Minibinder mutations against a hemerythrin domain-containing protein

The target is a hemerythrin domain-containing protein from Comamonadaceae, possibly a single domain of it.

Target sequence: MSDVVPPSHPSSTVNGITRTHGDIIAHLFDLAGLSTSAPLDAAARALAERAIDFFDRTMLAHHGAEEQHLFPAVLALAIDGAEREYVQALVSQLTEEHRKIEALWTELAQRLRLLIQGGTSPATDERIQRLVLDYGDHATREESELLPLCHAILQRAPESKQTQALLAMHREASD

Starting binder sequence: MKQEEIIELAEFIKIRYPRFQMFVPLFQKLLKKSGDSDSEETEEEAERVAKQIINDFEIIIYLIEALIEAEKE

This is the structural model for those sequences.
């Protein structure tokens, strides 16, 4: 209940992560709207092609930026003891979720490519729904559990090289 | 409050609200399916989506309150 991320200076980094989650989820819901029991029409193929291009570029980059930059920065700045232990456990769980989600996407993308080529792919609807649910859980965990910690920790060290590097990355990503 | 911070608050709401709208029909679909099939897995899926809806709603309320407080300054 008190997990809401307050808007502030470091929250521009948090906003960028939340925007990326929203974009990913929107593409998943677009895919969920496809009728995959019959061959895809031209509009459905174009939608699936755009989703594949978006996910292949954006999901890996997003997970990579979190794992290579955000997670290490928050861990480095976390207070020894309970805060660091909690951050470490949460980061480990989120990283495992990244691998599972990436594997689900890889398998789904192969199914979508078969449909785009005019073939068939049984259970594609079920795979899409599975990814919608799993990504929704993942995004919610980051936004409700990790991002409040990120905000609090980065706000305590606004001049740190870690905080400044994250703010610079956010500015480039958001235009 | 700076204009940039106001814009960031508005962006949070704009991102959260469409997601909230997408999950509501999914929740309704899963609830109906759960009642029809008596499936523990479908019931758990509905509960997962309900949690996501509640989290987005609470965040939207928090952000609206922050915008109201910023306007008073």
């Amino acid at each position: 209940m008190s997990d809401v991320v307050p808007p502030s200076h470091p929250s521009s980094t948090v906003n960028g992560i939340t925007r990326t989650h929203g974009d990913i989820i929107a593409h998943l819901f677009d895919l969920a709207g496809l009728s995959t029991s019959a061959p895809l029409d031209a509009a459905a193929r174009a939608l699936a092609e755009r989703a594949i291009d978006f996910f292949d570029r954006t999901m890996l980059a997003h997970h990579g930026a979190e794992e290579q930059h955000l997670f290490p920065a928050v861990l480095a700045l976390a207070i020894d003891g309970a805060e660091r232990e909690y951050v470490q456990a949460l980061v480990s769980q989120l990283t495992e979720e990244h691998r599972k989600i990436e594997a689900l996407w890889t398998e789904l993308a192969q199914r979508l490519r078969l449909l785009i080529q005019g073939g068939t792919s049984p259970a594609t609807d079920e795979r899409i729904q599975r990814l919608v649910l799993d990504y929704g859980d993942h995004a919610t965990r980051e936004e409700s559990e990790l991002l409040p910690l990120c905000h609090a920790i980065l706000q305590r060290a606004p001049e740190s090289k870690q905080t400044q590097a994250l703010l610079a990355m956010h500015r480039e990503a958001s235009d | 409050m700076k204009q940039e911070e106001i814009i960031e608050l508005a962006e949070f709401i704009k991102i959260r609200y469409p997601r909230f709208q997408m999950f509501v029909p999914l929740f309704q679909k899963l609830l109906k399916k759960s009642g029809d099939s008596d499936s523990e897995e479908t019931e758990e899926e509905a509960e997962r989506v309900a949690k996501q809806i509640i989290n987005d709603f609470e965040i939207i309320i928090y952000l609206i309150e922050a915008l109201i407080e910023a306007e008073k300054e």

All structures and binding effects here are computed predictions, and none is measured in a laboratory.

Trial 1 changes M to I at position 22 and N to M at position 55. Set against the starting design, the predicted affinity comes out behind. Binder M22, in helix 1, lies against target A26 and F29, and binder N55, in helix 2, meets target T140. The variant cannot be placed reliably, so its contacts are unknown and neither mutation can be singled out.

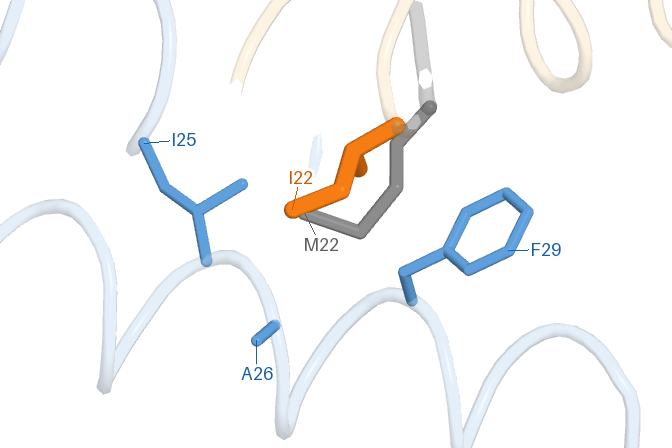
M to I at position 22 near target I25, A26 and F29, with the old side chain gray, the new one orange and target residues blue. Dashes in these pictures mark polar contacts in a single prediction; the text follows the consensus of the predictions, so the two can differ.

Trial 2 changes F to M at position 23 and R to N at position 48. The predicted interaction is much weaker than that of the starting design, and the binding geometry is uncertain. In helix 1, binder F23 rests on target I25 and F29. In helix 2, binder R48 hydrogen bonds to the backbone of target L133 and forms salt bridges with D134 and D137. A short, neutral asparagine cannot supply those bridges, though the loss of the ring may also matter.

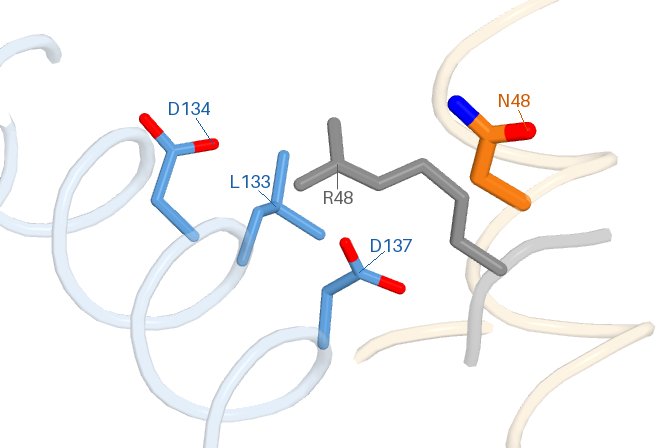
R to N at position 48, with target L133, D134 and D137.

Trial 3 changes R to A at position 19 and M to F at position 22. The modelled hold on the target loosens greatly, leaving no dependable placement. Binder R19, in helix 1, lies along target G22 and I25 and pairs with E143. Alanine has neither the reach nor the charge for this, but its effect is mixed with that of the bulkier residue at 22.

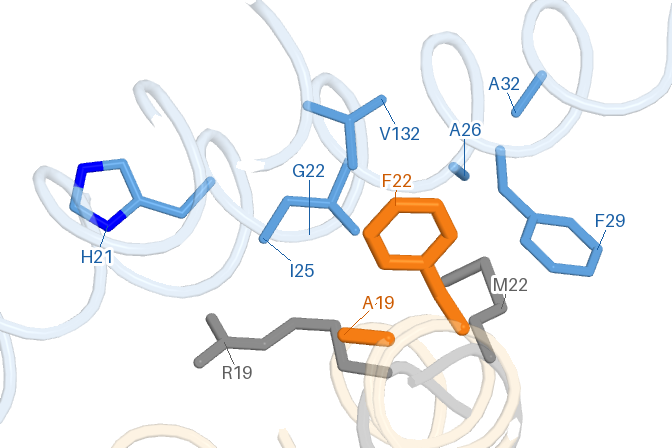
R to A at position 19 and M to F at position 22, with target residues including G22, I25, A26 and F29.

Trial 4 changes E to Q at position 8 and R to L at position 16, both in helix 1. The pair sharply reduces predicted affinity, and the new contacts are unresolved. Binder E8 only grazes target S8, S11, S12 and N15, whereas binder R16 touches target T18 and forms a salt bridge with E143. Leucine offers that carboxylate no polar partner, which may contribute.

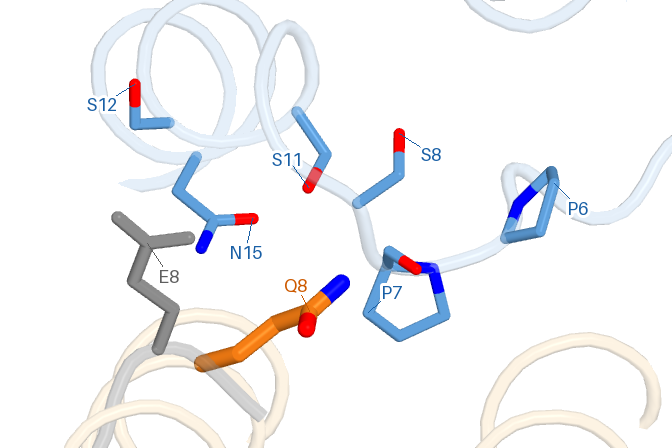
E to Q at position 8, overlaid on the earlier pose, with target S8, S11, S12 and N15.

Trial 5 changes L to F at position 26. Under this variant, interaction with the target is predicted to be disfavoured. Binder L26, in helix 1, sits against target F29. Phenylalanine keeps the hydrophobic character in a larger, flatter shape, but the complex is too uncertain to show why it fares worse.

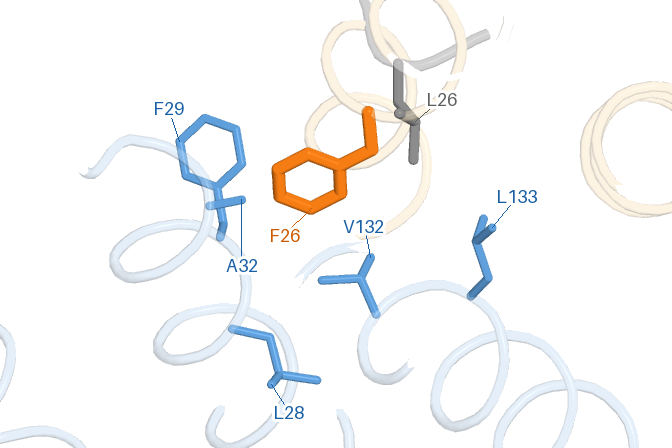
L to F at position 26, with target F29, A32, V132 and L133.

Trial 6 changes E to S at position 45 and E to V at position 58, both in helix 2. The computed result for binding is a large loss, with no trustworthy docked structure. Binder E45 leans on target L133, while binder E58 has no lasting contact. Serine may be too short to reach, and valine is a poor helix former, but neither explanation is isolated.

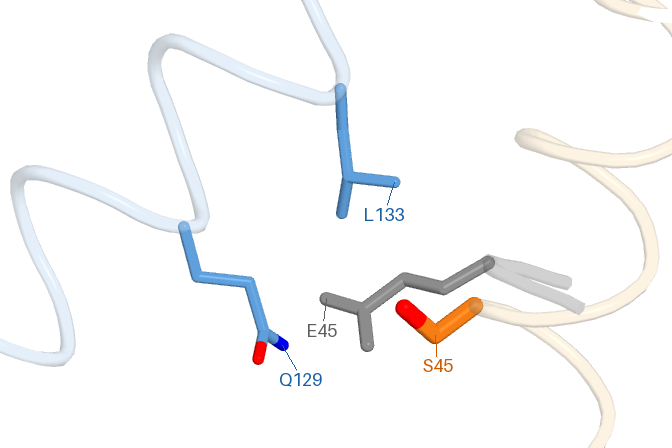
E to S at position 45, overlaid on the earlier pose, with target Q129 and L133.

Trial 7 changes R to Y at position 16. Its predicted affinity comes out ahead of the starting design. Binder Y16 keeps the contacts with target T18 and E143, replacing the salt bridge to E143 with a hydrogen bond, and binder M22 now also reaches target I25. The site apparently needs no positive charge, and a broad ring with a polar tip may suit it better. This becomes the best design so far.

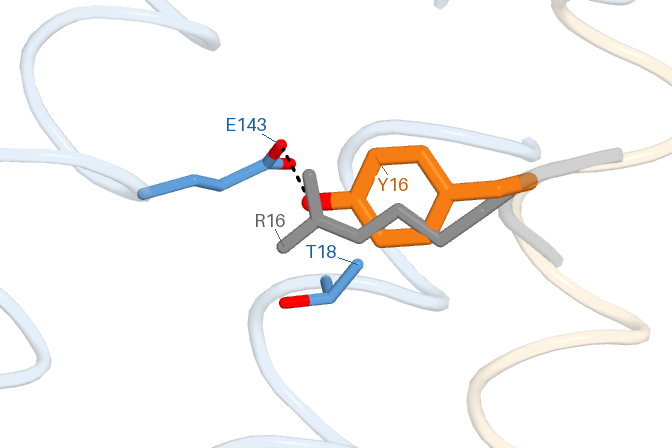
R to Y at position 16, with target T18 and E143.

Trial 8 changes M to Q at position 22 and N to Y at position 55. Relative to the best design so far, the modelled interaction is stronger. Binder Q22 keeps target F29 but gives up I25 and A26. Where binder N55 reaches only target T140, Y55 extends over E143 and S144 too and hydrogen bonds to E143.

The binder also shifts. Its E8 gains a hydrogen bond to target N15, and its Q52 gains one to the backbone of target G136. Binder F12 leaves target V14, binder I15 leaves target T18, and binder D56 moves away from the like charge of target E143. The wider reach of tyrosine and the eased repulsion are plausible causes, although the mutations come together. Both are carried forward.

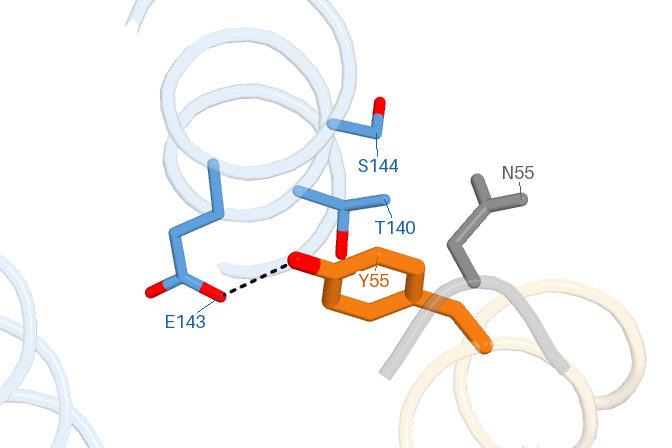
N to Y at position 55, with target T140, E143 and S144.

Trial 9 changes I to W at position 15 and Y to Q at position 55. The predicted hold loosens greatly, and the variant has no well-defined position on the target. Binder I15, in helix 1, lies against target R19, where tryptophan may be too bulky. Glutamine at 55 can still hydrogen bond but lacks the ring that covers target T140, E143 and S144. Either could be responsible.

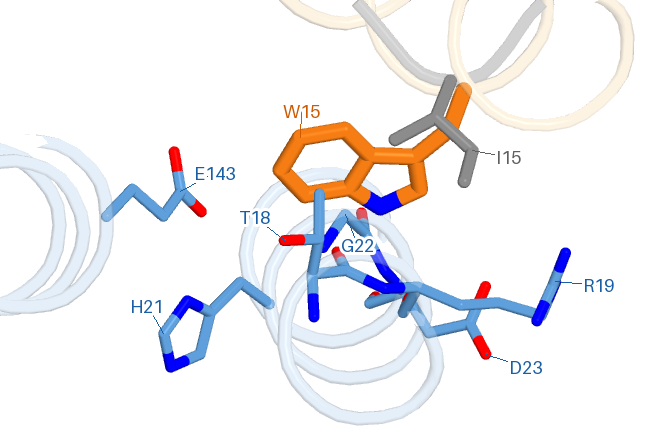
I to W at position 15, overlaid on the earlier pose, with target T18, R19 and G22.

Trial 10 changes I to Q at position 15 and Q to S at position 52. These mutations markedly reduce computed affinity, and the arrangement of the complex is unclear. Binder Q52, in helix 2, hydrogen bonds to target T140 and the G136 backbone, probably beyond the reach of serine. Glutamine at 15 also puts a polar group where isoleucine meets target R19, so the cause remains open.

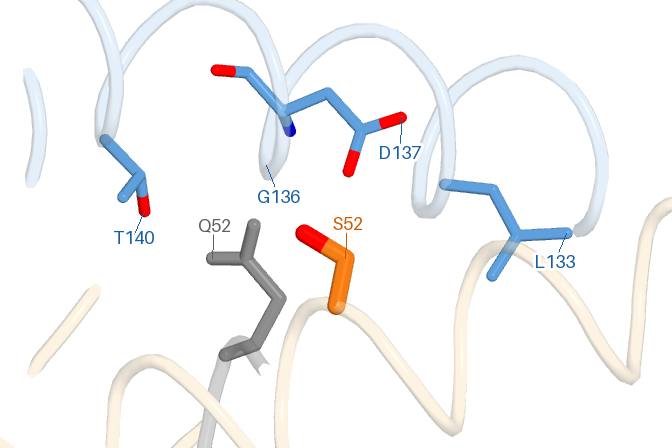
Q to S at position 52, overlaid on the earlier pose, with target G136, D137 and T140.

Trial 11 changes F to Y at position 23 and Y to K at position 62. Interaction with the target is predicted to be favoured over the best design so far. Binder F23 touches target I25, F29 and V132, while Y23 retains only F29. Binder position 62, in helix 2, has no persistent contact before or after. The contacts do not explain the gain, and both mutations are kept.

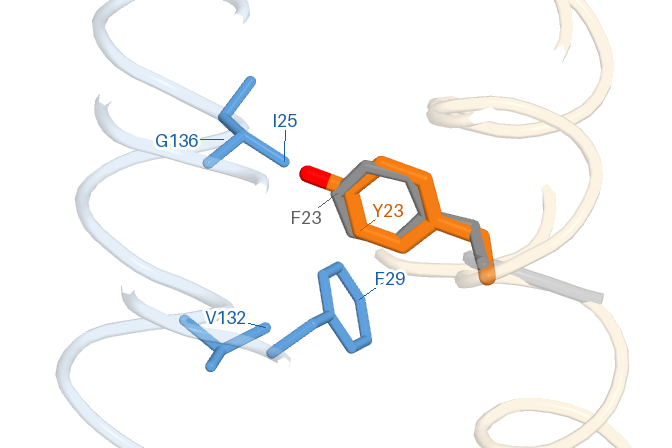
F to Y at position 23, with target I25, F29, V132 and G136.

Trial 12 changes R to L at position 19 and Q to M at position 22. Predicted binding shows a large loss relative to the best design so far, and no placement is convincing. Binder R19 rests on target I25 and bridges to E143, while binder Q22 touches target F29. Leucine could preserve a nonpolar contact, but not the salt bridge.

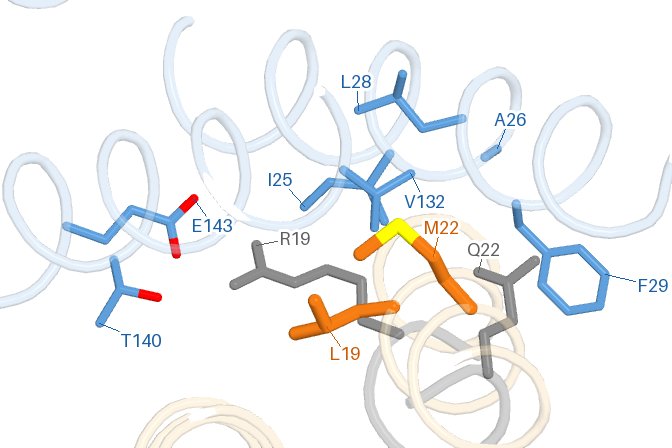
R to L at position 19 and Q to M at position 22, with target I25, A26, F29 and E143.

Trial 13 changes Q to M at position 22 alone. The predicted affinity comes out about even with the best design so far. Binder M22 adds target A26 to the F29 contact, and binder Y23 picks up target I25, without a clear benefit. This points to the loss of binder R19 as the damaging change in trial 12, and hints that Y55 matters more than Q22 in trial 8. Q22 stays.

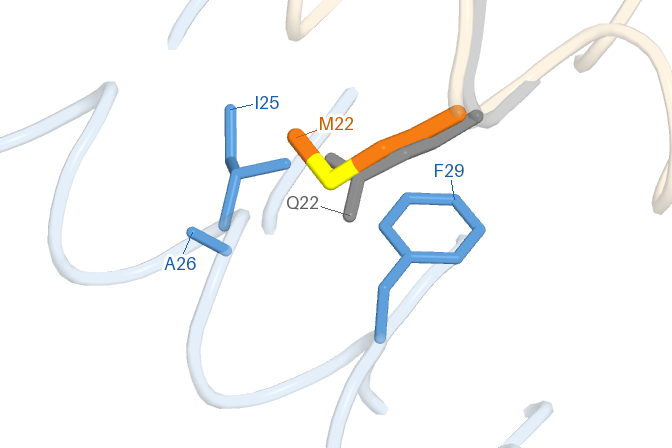
Q to M at position 22, with target I25, A26 and F29.

Trial 14 changes L to F at position 26 and E to W at position 45. The computed interaction is much weaker than for the best design so far. Binder F26 keeps target F29 and Q129 and adds A32 and V132. Binder W45 touches target Q129 and L133 but lacks the hydrogen bond that E45 makes to Q129, while binder K33 gains one to that residue. Two larger rings may fit this patch poorly despite the added contact.

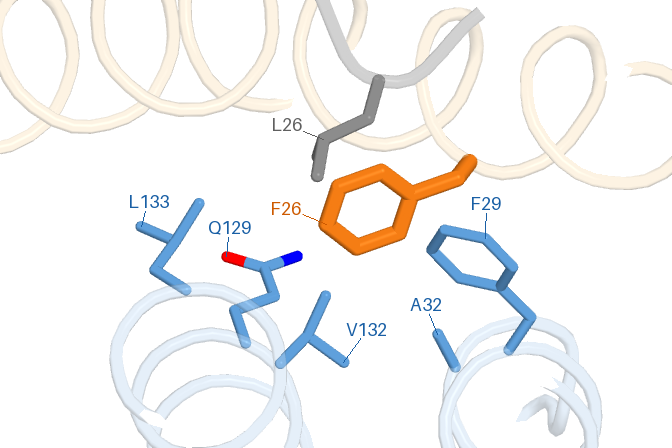
L to F at position 26, with target F29, A32, Q129, V132 and L133.

Trial 15 changes L to F at position 26 and Q to L at position 52. The modelled hold on the target is essentially unchanged. Binder F26 adds target V132 and L133. Binder L52 still rests on target G136 but loses the hydrogen bonds to its backbone, D137 and T140, and binder Y55 loses its bond to target E143. Those bonds thus seem dispensable in this combination. Neither mutation is kept.

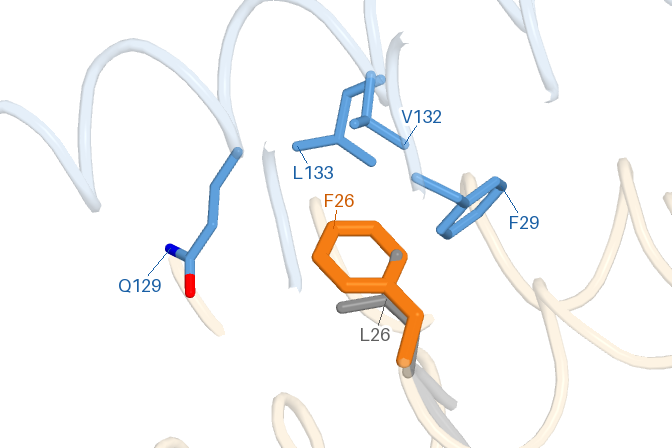
L to F at position 26, with target F29, Q129, V132 and L133.

Trial 16 changes L to F at position 26 alone, this time on the best design so far. The mutation reduces predicted affinity, as in trial 5. Binder F26 adds target V132, binder R19 reaches target G22 and binder Y23 reaches target I25, so the contacts do not account for the decline. By comparison, W45 appears to deepen the loss in trial 14, while L52 appears to offset it in trial 15. L26 stays.

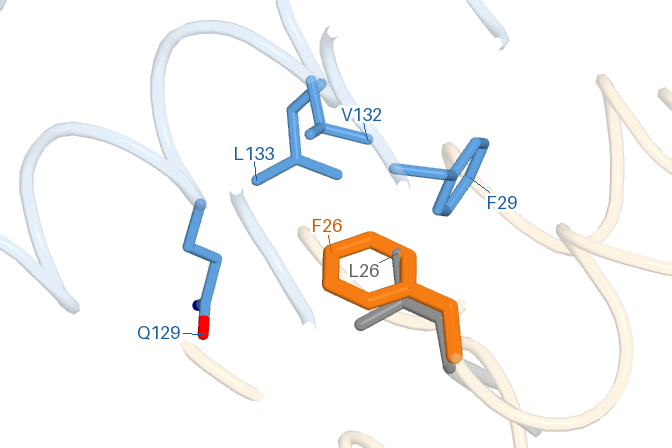
L to F at position 26, with target F29, Q129, V132 and L133.

The best design overall comes from trial 11. It carries R to Y at position 16, M to Q at position 22, F to Y at position 23, N to Y at position 55 and Y to K at position 62. It is predicted to bind far better than the start, with a confidently modelled interface.

Final binder sequence: MKQEEIIELAEFIKIYYPRFQQYVPLFQKLLKKSGDSDSEETEEEAERVAKQIIYDFEIIIKLIEALIEAEKE

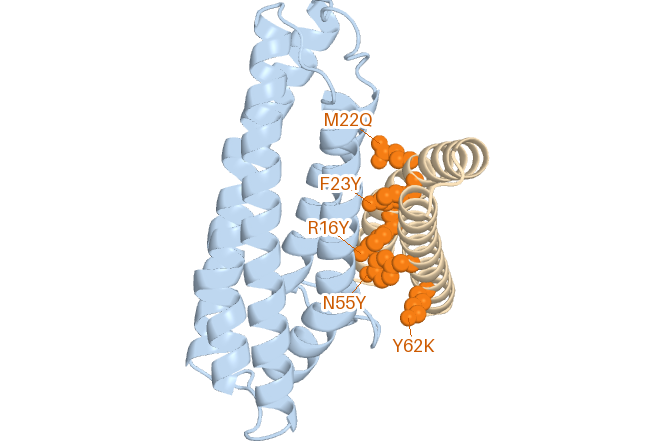
The whole final complex, with the target pale blue, the binder pale orange and side chains that differ from the start as orange spheres.

The predictions favour a binder that surrounds target E143 with polar partners: hydrogen-bonding tyrosines at binder positions 16 and 55, and a long, positive arginine at 19. Of the retained mutations, only Y16 shows its benefit alone. On helix 1, binder F12 covers target N15 and T18, and binder I15 meets target R19. Target F29 is met by glutamine or methionine at binder 22, an aromatic residue at 23 and leucine at 26. On helix 2, the favoured design has E45 bonding to target Q129, R48 pairing with target D134 and D137, and Q52 against target G136, where leucine is tolerated alongside binder F26.

The predictions argue most clearly against removing binder R19 or enlarging L26 to phenylalanine on its own, and probably against tryptophan at 45. Replacing binder I15 or shortening the side chains at 45, 48, 52 or 55 also looks risky, though that evidence comes only from paired mutations. Extra contact alone does not reliably improve predicted binding to this target.